Fitting an antibody to an acidic site on a UPF0033 domain

A surface crowded with carboxylates poses a chemical problem: a binder must compensate for the water it displaces from those charges while also fitting the uncharged groups between them. The target here, a UPF0033 domain-containing protein from Eubacteriales, offers such a site, with acidic loops beside a helix and strands. The binder is an antibody Fv, and numbering runs sequentially along each chain. All structures, and every judgment of whether a substitution strengthens, weakens or maintains binding, come from calculation rather than measurement.

Target sequence: MIDARGLSCPMPVVMVQKAVQNGTPATLEVLLDNPCSVENVTRFAHNSGYAVEVAPADEDEFRLTLRKQ

Starting Fv: VH: QVQLVESGGGVVQPGRSLRLSCAASGFTFSDHRMHWVRQAPGKGLEWVALIRARRGEQYYSDSVKGRFTISRDNSKNTLYLQLKSLRPDDTAVYYCVGQRIGPTGPMQLHWGQGTLVTVSS VL: DIQMTQSPSSLSASIGDRVTITCRASRHIDRRLNWYQHKPGRAPKLLIYEATKLQAGVPSRFSGSGSGTDFTFTISSLQPEDFATYYCQQYVRDSSAFGGGTKVDIK

The two are predicted to dock like this:
Amino acid sequence: MIDARGLSCPMPVVMVQKAVQNGTPATLEVLLDNPCSVENVTRFAHNSGYAVEVAPADEDEFRLTLRKQ
Amino acid sequence: QVQLVESGGGVVQPGRSLRLSCAASGFTFSDHRMHWVRQAPGKGLEWVALIRARRGEQYYSDSVKGRFTISRDNSKNTLYLQLKSLRPDDTAVYYCVGQRIGPTGPMQLHWGQGTLVTVSS
Amino acid sequence: DIQMTQSPSSLSASIGDRVTITCRASRHIDRRLNWYQHKPGRAPKLLIYEATKLQAGVPSRFSGSGSGTDFTFTISSLQPEDFATYYCQQYVRDSSAFGGGTKVDIK
């Protein structure tokens, strides 16, 4: 679980990138509160062979589930 | 049909208090964070305060912090603004605004037509 | 406390002109920025959300660009109904602020 709420772009993508590169996890969950970050993490995940499910978390916050394809 | 209807505006003397209400219908009020936005005569839009939907956390602009209190009653689909220690520069039309950002798709944003508050001697 | 600096404060233009309005944020706000049209006696109308996304039902002559601190709003060919005051609004996490507005008048 990566909690990137409150962070400005590009920090949330950087955190996700490091997690994917360090272990190539089968699944990764990410908490975001910034539409820019949702778009950027989704793009990075797709380019890295992950499918992305986006669901609401707390009000105006989002949970992304990345699943290795 | 989405509606936000503000009420409670009027003419009051400086230093007095006033309570505004906003009745919501046509959308799920309890899922929306709510804002008050005001416009003084001849001036631009100014954000006043917001209250989150479920936990009810409140945030204020510096111009009203300590004097105004935002609140909501989800069982009545109603937003409130308590205005205390009113000054002439609080004179404005006050708008109720509902906001919800989904995980995908467009922002949901609803505006009321406003209620006039006049603070004068 | 993020300040929005909008310019110009007013402009005069003719039908068919390209109109450009800018907003600058005092801190990085990513793309958390809306553009509104406001006419006297009416509630503000959302035109652009997330800096670049066109609201449903809004004509394609309206557009927005930018990210971070510098944002631009453009009307590609001004129409008679576009004479209004335009505002940017930031909505970064549990706060908001509007730019000072830009009044677009007939030349």
């Amino acid at each position: 679980m990566i909690d990137a709420r409150g962070l400005s772009c590009p920090m949330p993508v950087v955190m996700v990138q490091k997690a994917v590169q360090n272990g190539t996890p089968a699944t990764l969950e990410v908490l975001l509160d910034n539409p820019c970050s949702v778009e950027n993490v989704t793009r990075f995940a797709h380019n890295s062979g992950y499918a992305v499910e986006v669901a609401p978390a707390d009000e105006d916050e989002f949970r992304l589930t990345l699943r290795k394809q | 049909q989405v509606q936000l209807v503000e009420s409670g505006g009027g003419v009051v003397q400086p230093g007095r208090s006033l309570r505004l209400s906003c009745a919501a219908s046509g959308f799920t009020f309890s899922d929306h964070r709510m804002h008050w936005v005001r416009q003084a005569p001849g001036k631009g839009l100014e954000w006043v305060a917001l209250i989150r939907a479920r936990r009810g956390e409140q945030y204020y602009s510096d111009s009203v912090k300590g004097r105004f209190t935002i609140s909501r009653d989800n069982s009545k689909n109603t937003l409130y603004l308590q205005l205390k220690s009113l000054r002439p520069d609080d004179t404005a039309v006050y708008y109720c605004v509902g906001q919800r950002i989904g995980p995908t798709g467009p922002m949901q944003l609803h505006w009321g037509q406003g209620t006039l508050v006049t603070v004068s001697s | 406390d993020i300040q929005m600096t909008q310019s110009p404060s007013s402009l005069s233009a003719s039908i068919g002109d390209r109109v450009t309005i800018t907003c600058r944020a005092s801190r990085h706000i990513d793309r958390r920025l809306n553009w509104y049209q406001h006419k006297p006696g009416r509630a503000p109308k959302l035109l652009i959300y997330e800096a670049t996304k066109l609201q449903a039902g809004v004509p394609s002559r309206f557009s927005g660009s930018g990210s971070g601190t510098d944002f631009t709003f453009t009307i590609s060919s001004l129409q008679p109904e576009d004479f209004a005051t335009y505002y940017c609004q930031q909505y970064v996490r549990d706060s908001s602020a509007f730019g000072g507005g830009t009044k677009v008048d007939i030349k």

In the starting model, VH faces target Glu59, Asp60, Val54 and Phe62, while VL meets target Cys9 and the stretch from Asp33 to Glu39. Each design makes one substitution in the parent, meaning the best design so far, and is compared with it.

What happens on changing VH proline 103 to alanine? The substitution is computed to be unfavorable. This CDR-H3 proline rests against target Val54 and Phe62, and with alanine the complex cannot be modelled reliably. The ring plausibly supplies both nonpolar surface and loop stiffness.

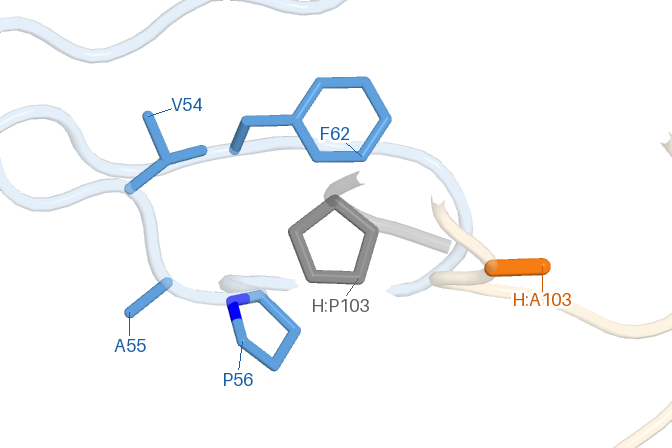
VH proline 103 to alanine, overlaid on the parent's pose near target Val54, Ala55, Pro56 and Phe62, with the old side chain gray, the new one orange and the target blue. These views use one predicted model apiece and draw its polar contacts as dashes; the text counts only contacts that most of the models share.

How does VH arginine 55 to tryptophan fare in CDR-H2? It is computed to be about neutral, and the parent stays. Arginine only grazes target Asp58, whereas tryptophan lies against Ala57 and Asp58. The pose shifts, giving VH Arg52 a salt bridge to target Asp58 but costing VH Arg33 its bridge to Asp60. Such gains and losses may cancel.

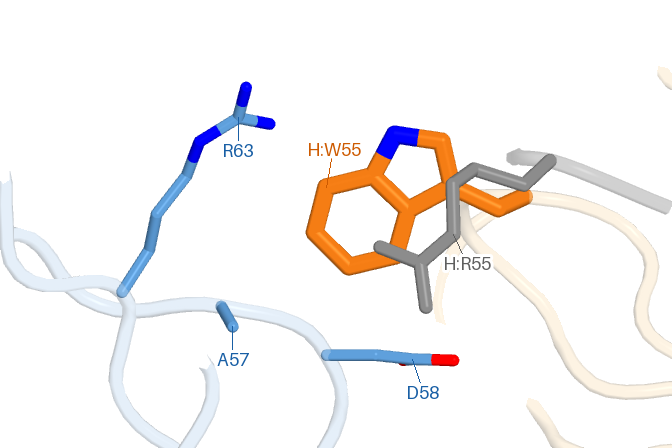
VH arginine 55 to tryptophan, with the parent overlaid on the new pose, near target Ala57, Asp58 and Arg63.

What about VL arginine 93 to tyrosine, in CDR-L3? The calculation disfavors it. Arginine forms a salt bridge with target Asp33, while the tyrosine design has no dependable placement. A neutral ring is probably a poor exchange for a positive charge beside this acidic surface.

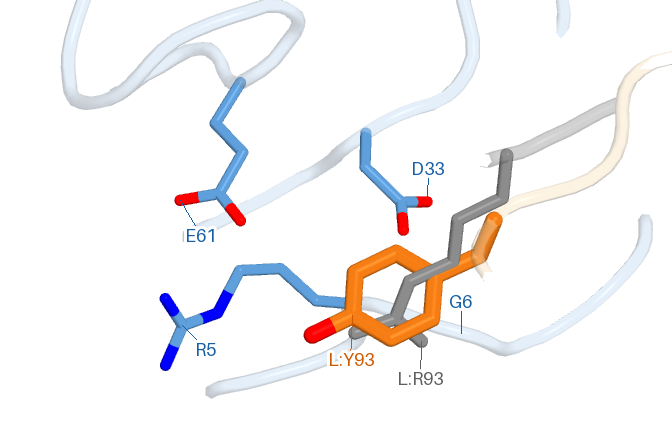
VL arginine 93 to tyrosine, near target Arg5, Gly6, Asp33 and Glu61.

What follows from VH glycine 102 to arginine, in CDR-H3? This is computed to be favorable, and the design becomes the parent. Glycine just brushes target Phe62, and arginine only skims Pro35 and Phe62, so direct contact explains little. Elsewhere, VH Pro103 reaches target Val38 and VL Asp30 gains a hydrogen bond to target Ser8, although VL Arg93 loses its bridge to Asp33. A less flexible loop or the added positive charge may be responsible.

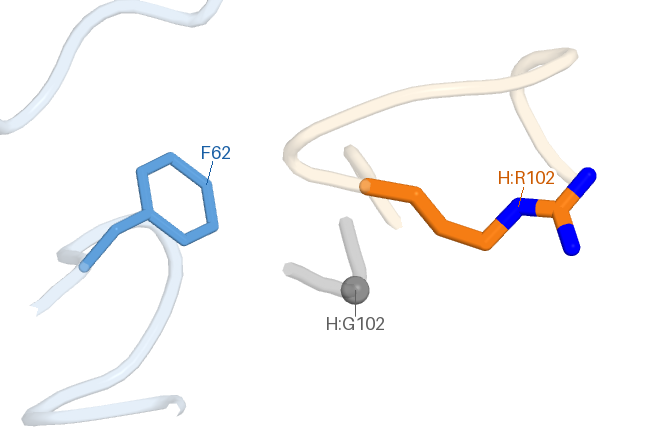
VH glycine 102 to arginine, beside target Phe62.

With VH Arg102 in place, what does VL aspartate 30 to isoleucine do? It is strongly disfavored by the calculation. The CDR-L1 aspartate touches target Ser8 and hydrogen bonds to it, and no trustworthy pose emerges with isoleucine. A branched hydrocarbon cannot accept that hydrogen bond, which may account for the loss.

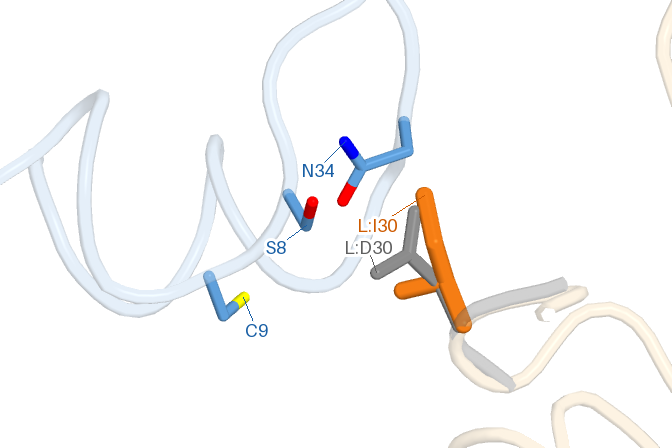
VL aspartate 30 to isoleucine, near target Ser8, Cys9 and Asn34.

How does this parent respond to VH proline 103 to alanine? The result is computed to be very unfavorable. Proline now sits against target Val38 as well as Val54 and Phe62, and the alanine design again cannot be placed with confidence. The larger penalty is consistent with the ring covering more of this hydrophobic patch.

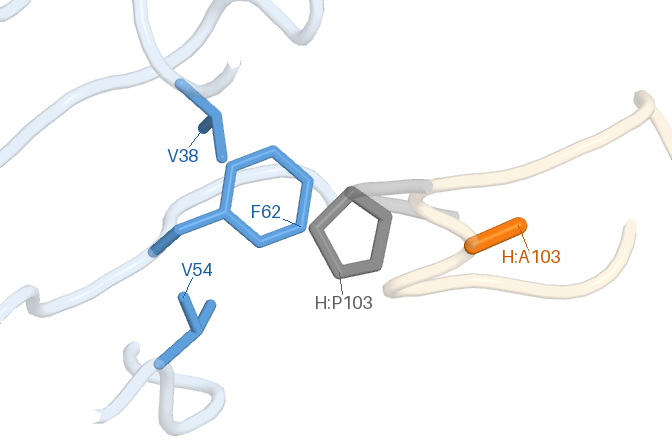
VH proline 103 to alanine, overlaid on the parent's pose near target Val38, Val54 and Phe62.

What is the effect of VH arginine 33 to proline, in CDR-H1? It is disfavored by the calculation. Salt bridges to target Glu59 and Asp60 give way to simple contact with Glu59. The contact of VH Pro103 with target Val38 and the hydrogen bond from VL Asp30 to Ser8 also disappear. Lost charge pairing is a likely cause, though proline may also strain the backbone.

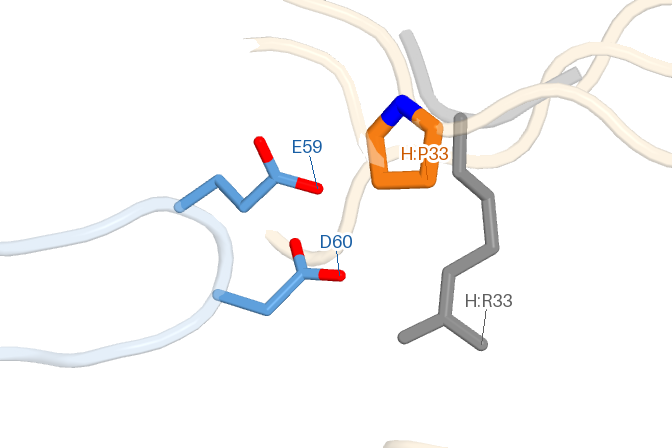
VH arginine 33 to proline, beside target Glu59 and Asp60.

And VL arginine 32 to glutamine, in CDR-L1? This is computed to be unfavorable. Arginine holds target Asp33 through a salt bridge and a hydrogen bond to its backbone, whereas glutamine merely leans on Asn34. Among other rearrangements, VH Arg52 gains bridges to target Asp58 and Glu61, apparently without making up the difference. Polarity alone seems insufficient without arginine's reach and charge.

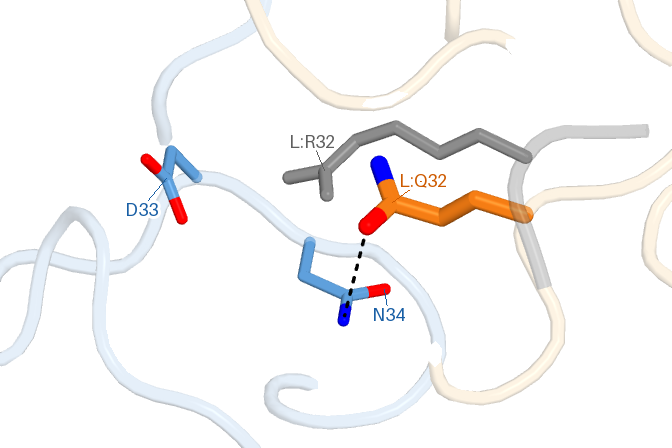
VL arginine 32 to glutamine, beside target Asp33 and Asn34.

What comes of VL glutamate 50 to serine, in CDR-L2? The calculation disfavors the substitution. Glutamate lies against target Pro35 but also near Glu39, a potentially repulsive neighbor. Serine removes that like-charge pairing yet keeps no stable contact with the target, suggesting that glutamate contributes more than the repulsion costs.

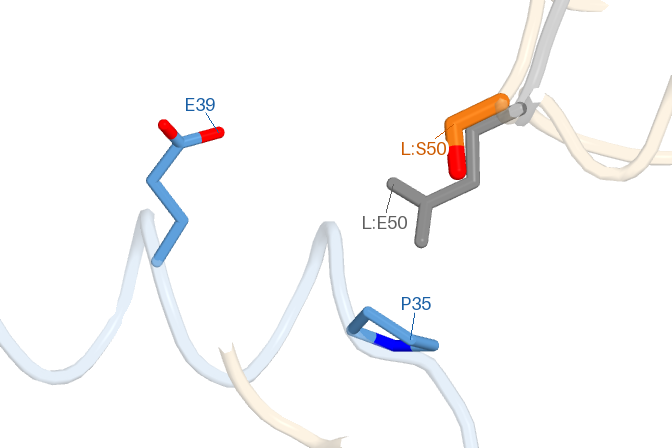
VL glutamate 50 to serine, near target Pro35 and Glu39.

How is VL aspartate 30 to tyrosine judged? It is computed to be highly unfavorable. The parent's hydrogen bond to target Ser8 comes from a compact carboxylate, and the tyrosine design yields no reliable arrangement to compare with it. Together with the isoleucine result, this suggests a need for a small polar group, perhaps specifically an acid.

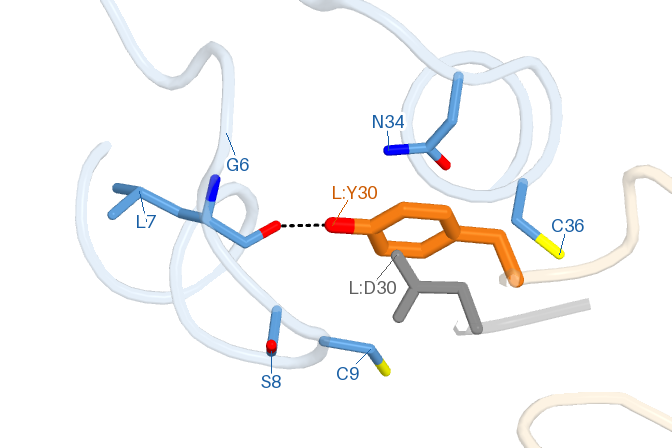
VL aspartate 30 to tyrosine, near target Gly6 through Cys9, Asn34 and Cys36.

What does VL glutamate 50 to methionine bring? This design is disfavored by the calculation. Methionine keeps contact with target Pro35, adds Cys36 and removes the charge near Glu39, all of which looks attractive locally. However, VH Pro103 leaves target Val38 and VL Asp30 loses its hydrogen bond to Ser8, so the wider fit may suffer.

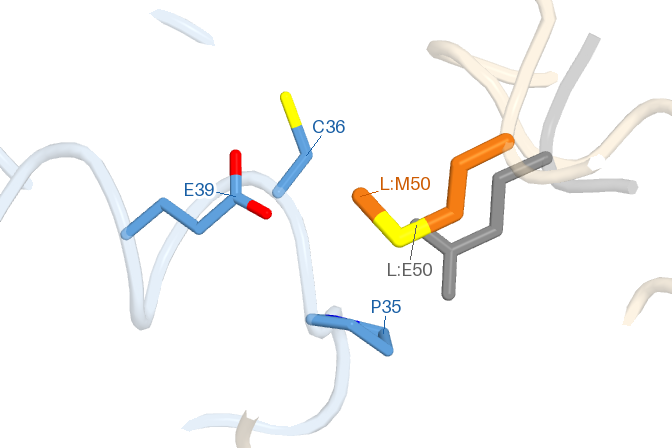
VL glutamate 50 to methionine, near target Pro35, Cys36 and Glu39.

What about VH isoleucine 101 to glycine, in CDR-H3? The calculation strongly disfavors it. Isoleucine touches both target Pro35 and Asp60, spanning the helix and an acidic loop, while the glycine design has no convincing docked position. Removing the side chain probably leaves a gap and loosens CDR-H3.

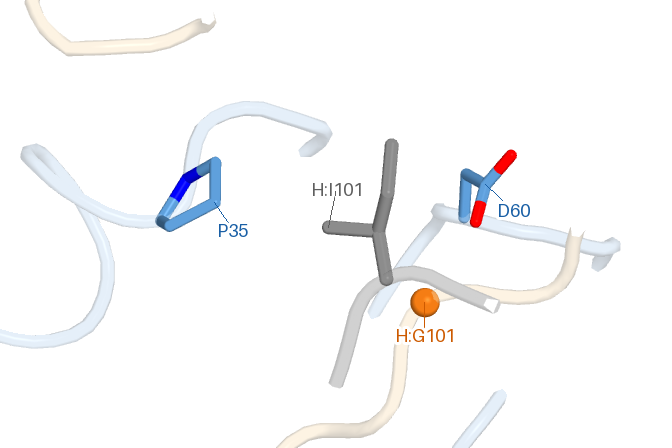
VH isoleucine 101 to glycine, near target Pro35 and Asp60.

How does VL arginine 32 to tyrosine compare with the parent? It is computed to be far less favorable. Arginine engages both the side chain and backbone of target Asp33, and with tyrosine the pose becomes uncertain. Like glutamine, tyrosine cannot form the salt bridge, and its rigid ring may be harder to accommodate.

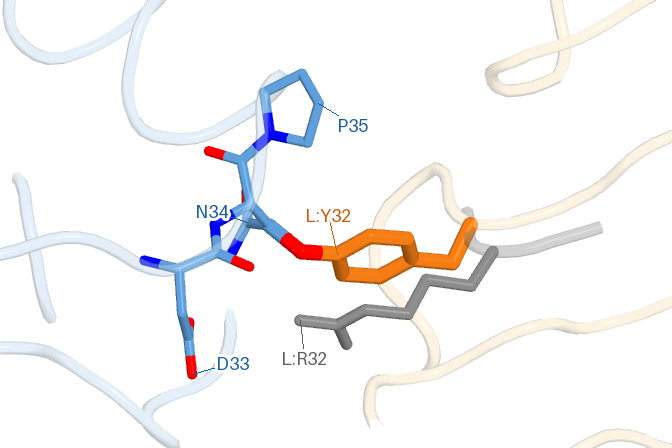
VL arginine 32 to tyrosine, near target Asp33, Asn34 and Pro35.

What results from VL glutamate 50 to isoleucine? The substitution is computed to be unfavorable. Isoleucine preserves contact with target Pro35, and VL Arg31 gains contact with Cys36, but VH Pro103 loses target Val38. Serine, methionine and isoleucine all remove the apparent repulsion and all fall behind glutamate, a preference the contacts do not fully explain.

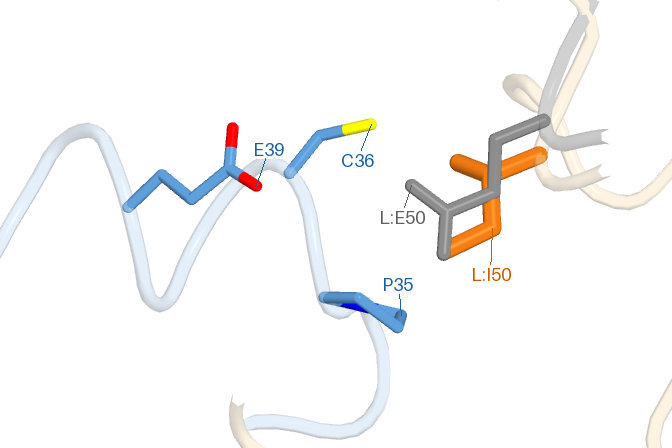
VL glutamate 50 to isoleucine, near target Pro35, Cys36 and Glu39.

What happens with VH arginine 55 to lysine? The calculation finds essentially no difference, so arginine is retained. In this parent it forms a salt bridge with target Asp58, and lysine does the same. Since tryptophan is also neutral in the starting design, the position appears tolerant of more than just positive side chains.

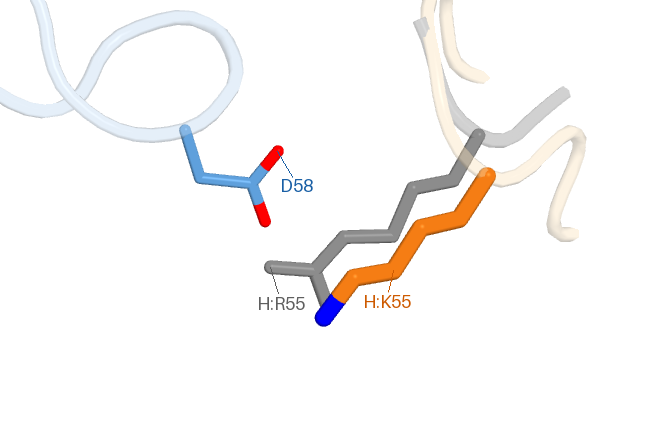
VH arginine 55 to lysine, beside target Asp58.

And VH arginine 102 to tyrosine? This is disfavored by the calculation. Both residues make only glancing contact with target Pro35 and Phe62. With tyrosine, however, the VH Pro103 contact with target Val38 and the VL Asp30 hydrogen bond to Ser8, both of which arrive with arginine, are lost. That hints at an indirect benefit of arginine that bulk alone does not reproduce.

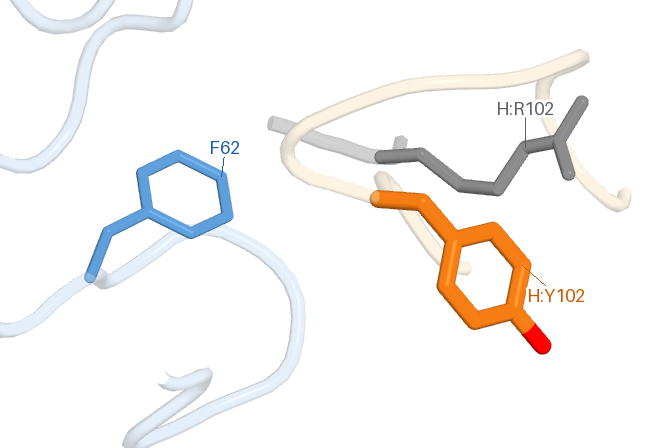
VH arginine 102 to tyrosine, beside target Phe62.

What does VH alanine 53 to glutamine do in CDR-H2? It is favored by the calculation, and this design becomes the parent. Alanine touches target Glu59 and hydrogen bonds to it through its own backbone. Glutamine stays against Glu59 but hydrogen bonds to Asp60 instead, while the backbone of VH Arg55 takes up a bond to Glu59. The longer, polar side chain seems to suit this acidic loop, despite losses that include the bridge from VH Arg33 to target Glu59.

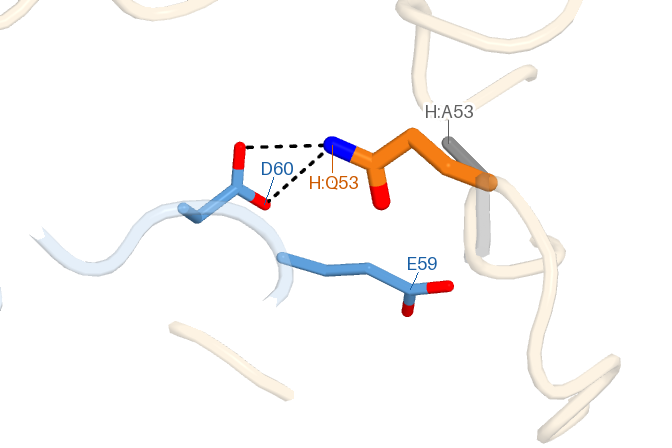
VH alanine 53 to glutamine, beside target Glu59 and Asp60.

With VH Gln53 present, how does VL arginine 32 to tyrosine fare? It is computed to be strongly unfavorable. Tyrosine touches target Asn34 and hydrogen bonds to it, but the salt bridge and backbone bond to Asp33 are gone. VL Asp30 also loses its own hydrogen bond to target Asn34, so the new bond may simply displace an existing one.

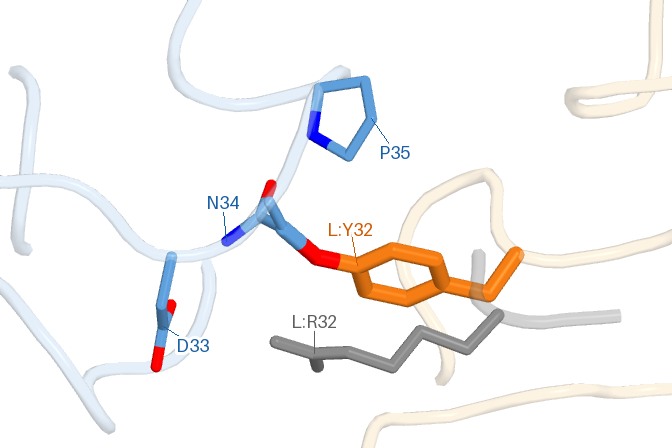
VL arginine 32 to tyrosine, shown with target Asp33, Asn34 and Pro35.

The best design overall carries VH glycine 102 to arginine and VH alanine 53 to glutamine. It is computed to be far more favorable than the start, and its interface is predicted with moderate confidence.

Final Fv: VH: QVQLVESGGGVVQPGRSLRLSCAASGFTFSDHRMHWVRQAPGKGLEWVALIRQRRGEQYYSDSVKGRFTISRDNSKNTLYLQLKSLRPDDTAVYYCVGQRIRPTGPMQLHWGQGTLVTVSS VL: DIQMTQSPSSLSASIGDRVTITCRASRHIDRRLNWYQHKPGRAPKLLIYEATKLQAGVPSRFSGSGSGTDFTFTISSLQPEDFATYYCQQYVRDSSAFGGGTKVDIK

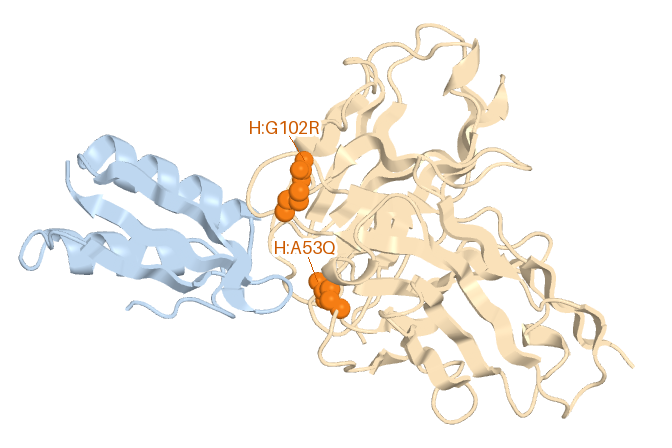
The whole final complex, with the target pale blue, the binder pale orange and the substituted VH Gln53 and Arg102 side chains as orange spheres.

What, then, does this target want from a binder? The predictions favor positive charges and hydrogen bond donors facing its acidic loops. VL Arg32 pairs with target Asp33, and VH Arg33 and Gln53 meet target Asp60. VH Arg52 also bridges to that loop, though no substitution tests it. Arginine is preferred to tyrosine at VL 93, where it ends up paired with target Glu61, and to both glycine and tyrosine at VH 102, despite little direct contact.

Between the charges, the predictions favor well-fitted nonpolar side chains in CDR-H3, with VH Ile101 on target Pro35 and VH Pro103 on target Val38, Val54 and Phe62. They also favor keeping two acids on the binder: VL Asp30, which finally contacts target Ser8, Cys9 and Asn34, and VL Glu50, which lies against target Pro35. VH 55 appears to allow the most freedom among the positions tried.

The largest predicted penalties come from shrinking VH Ile101 or Pro103, putting a bulky uncharged residue at VL 30, or replacing VL Arg32 with tyrosine. The predictions also argue against removing a binder's acid merely because the target is acidic, or judging a substitution only by the contacts it gains.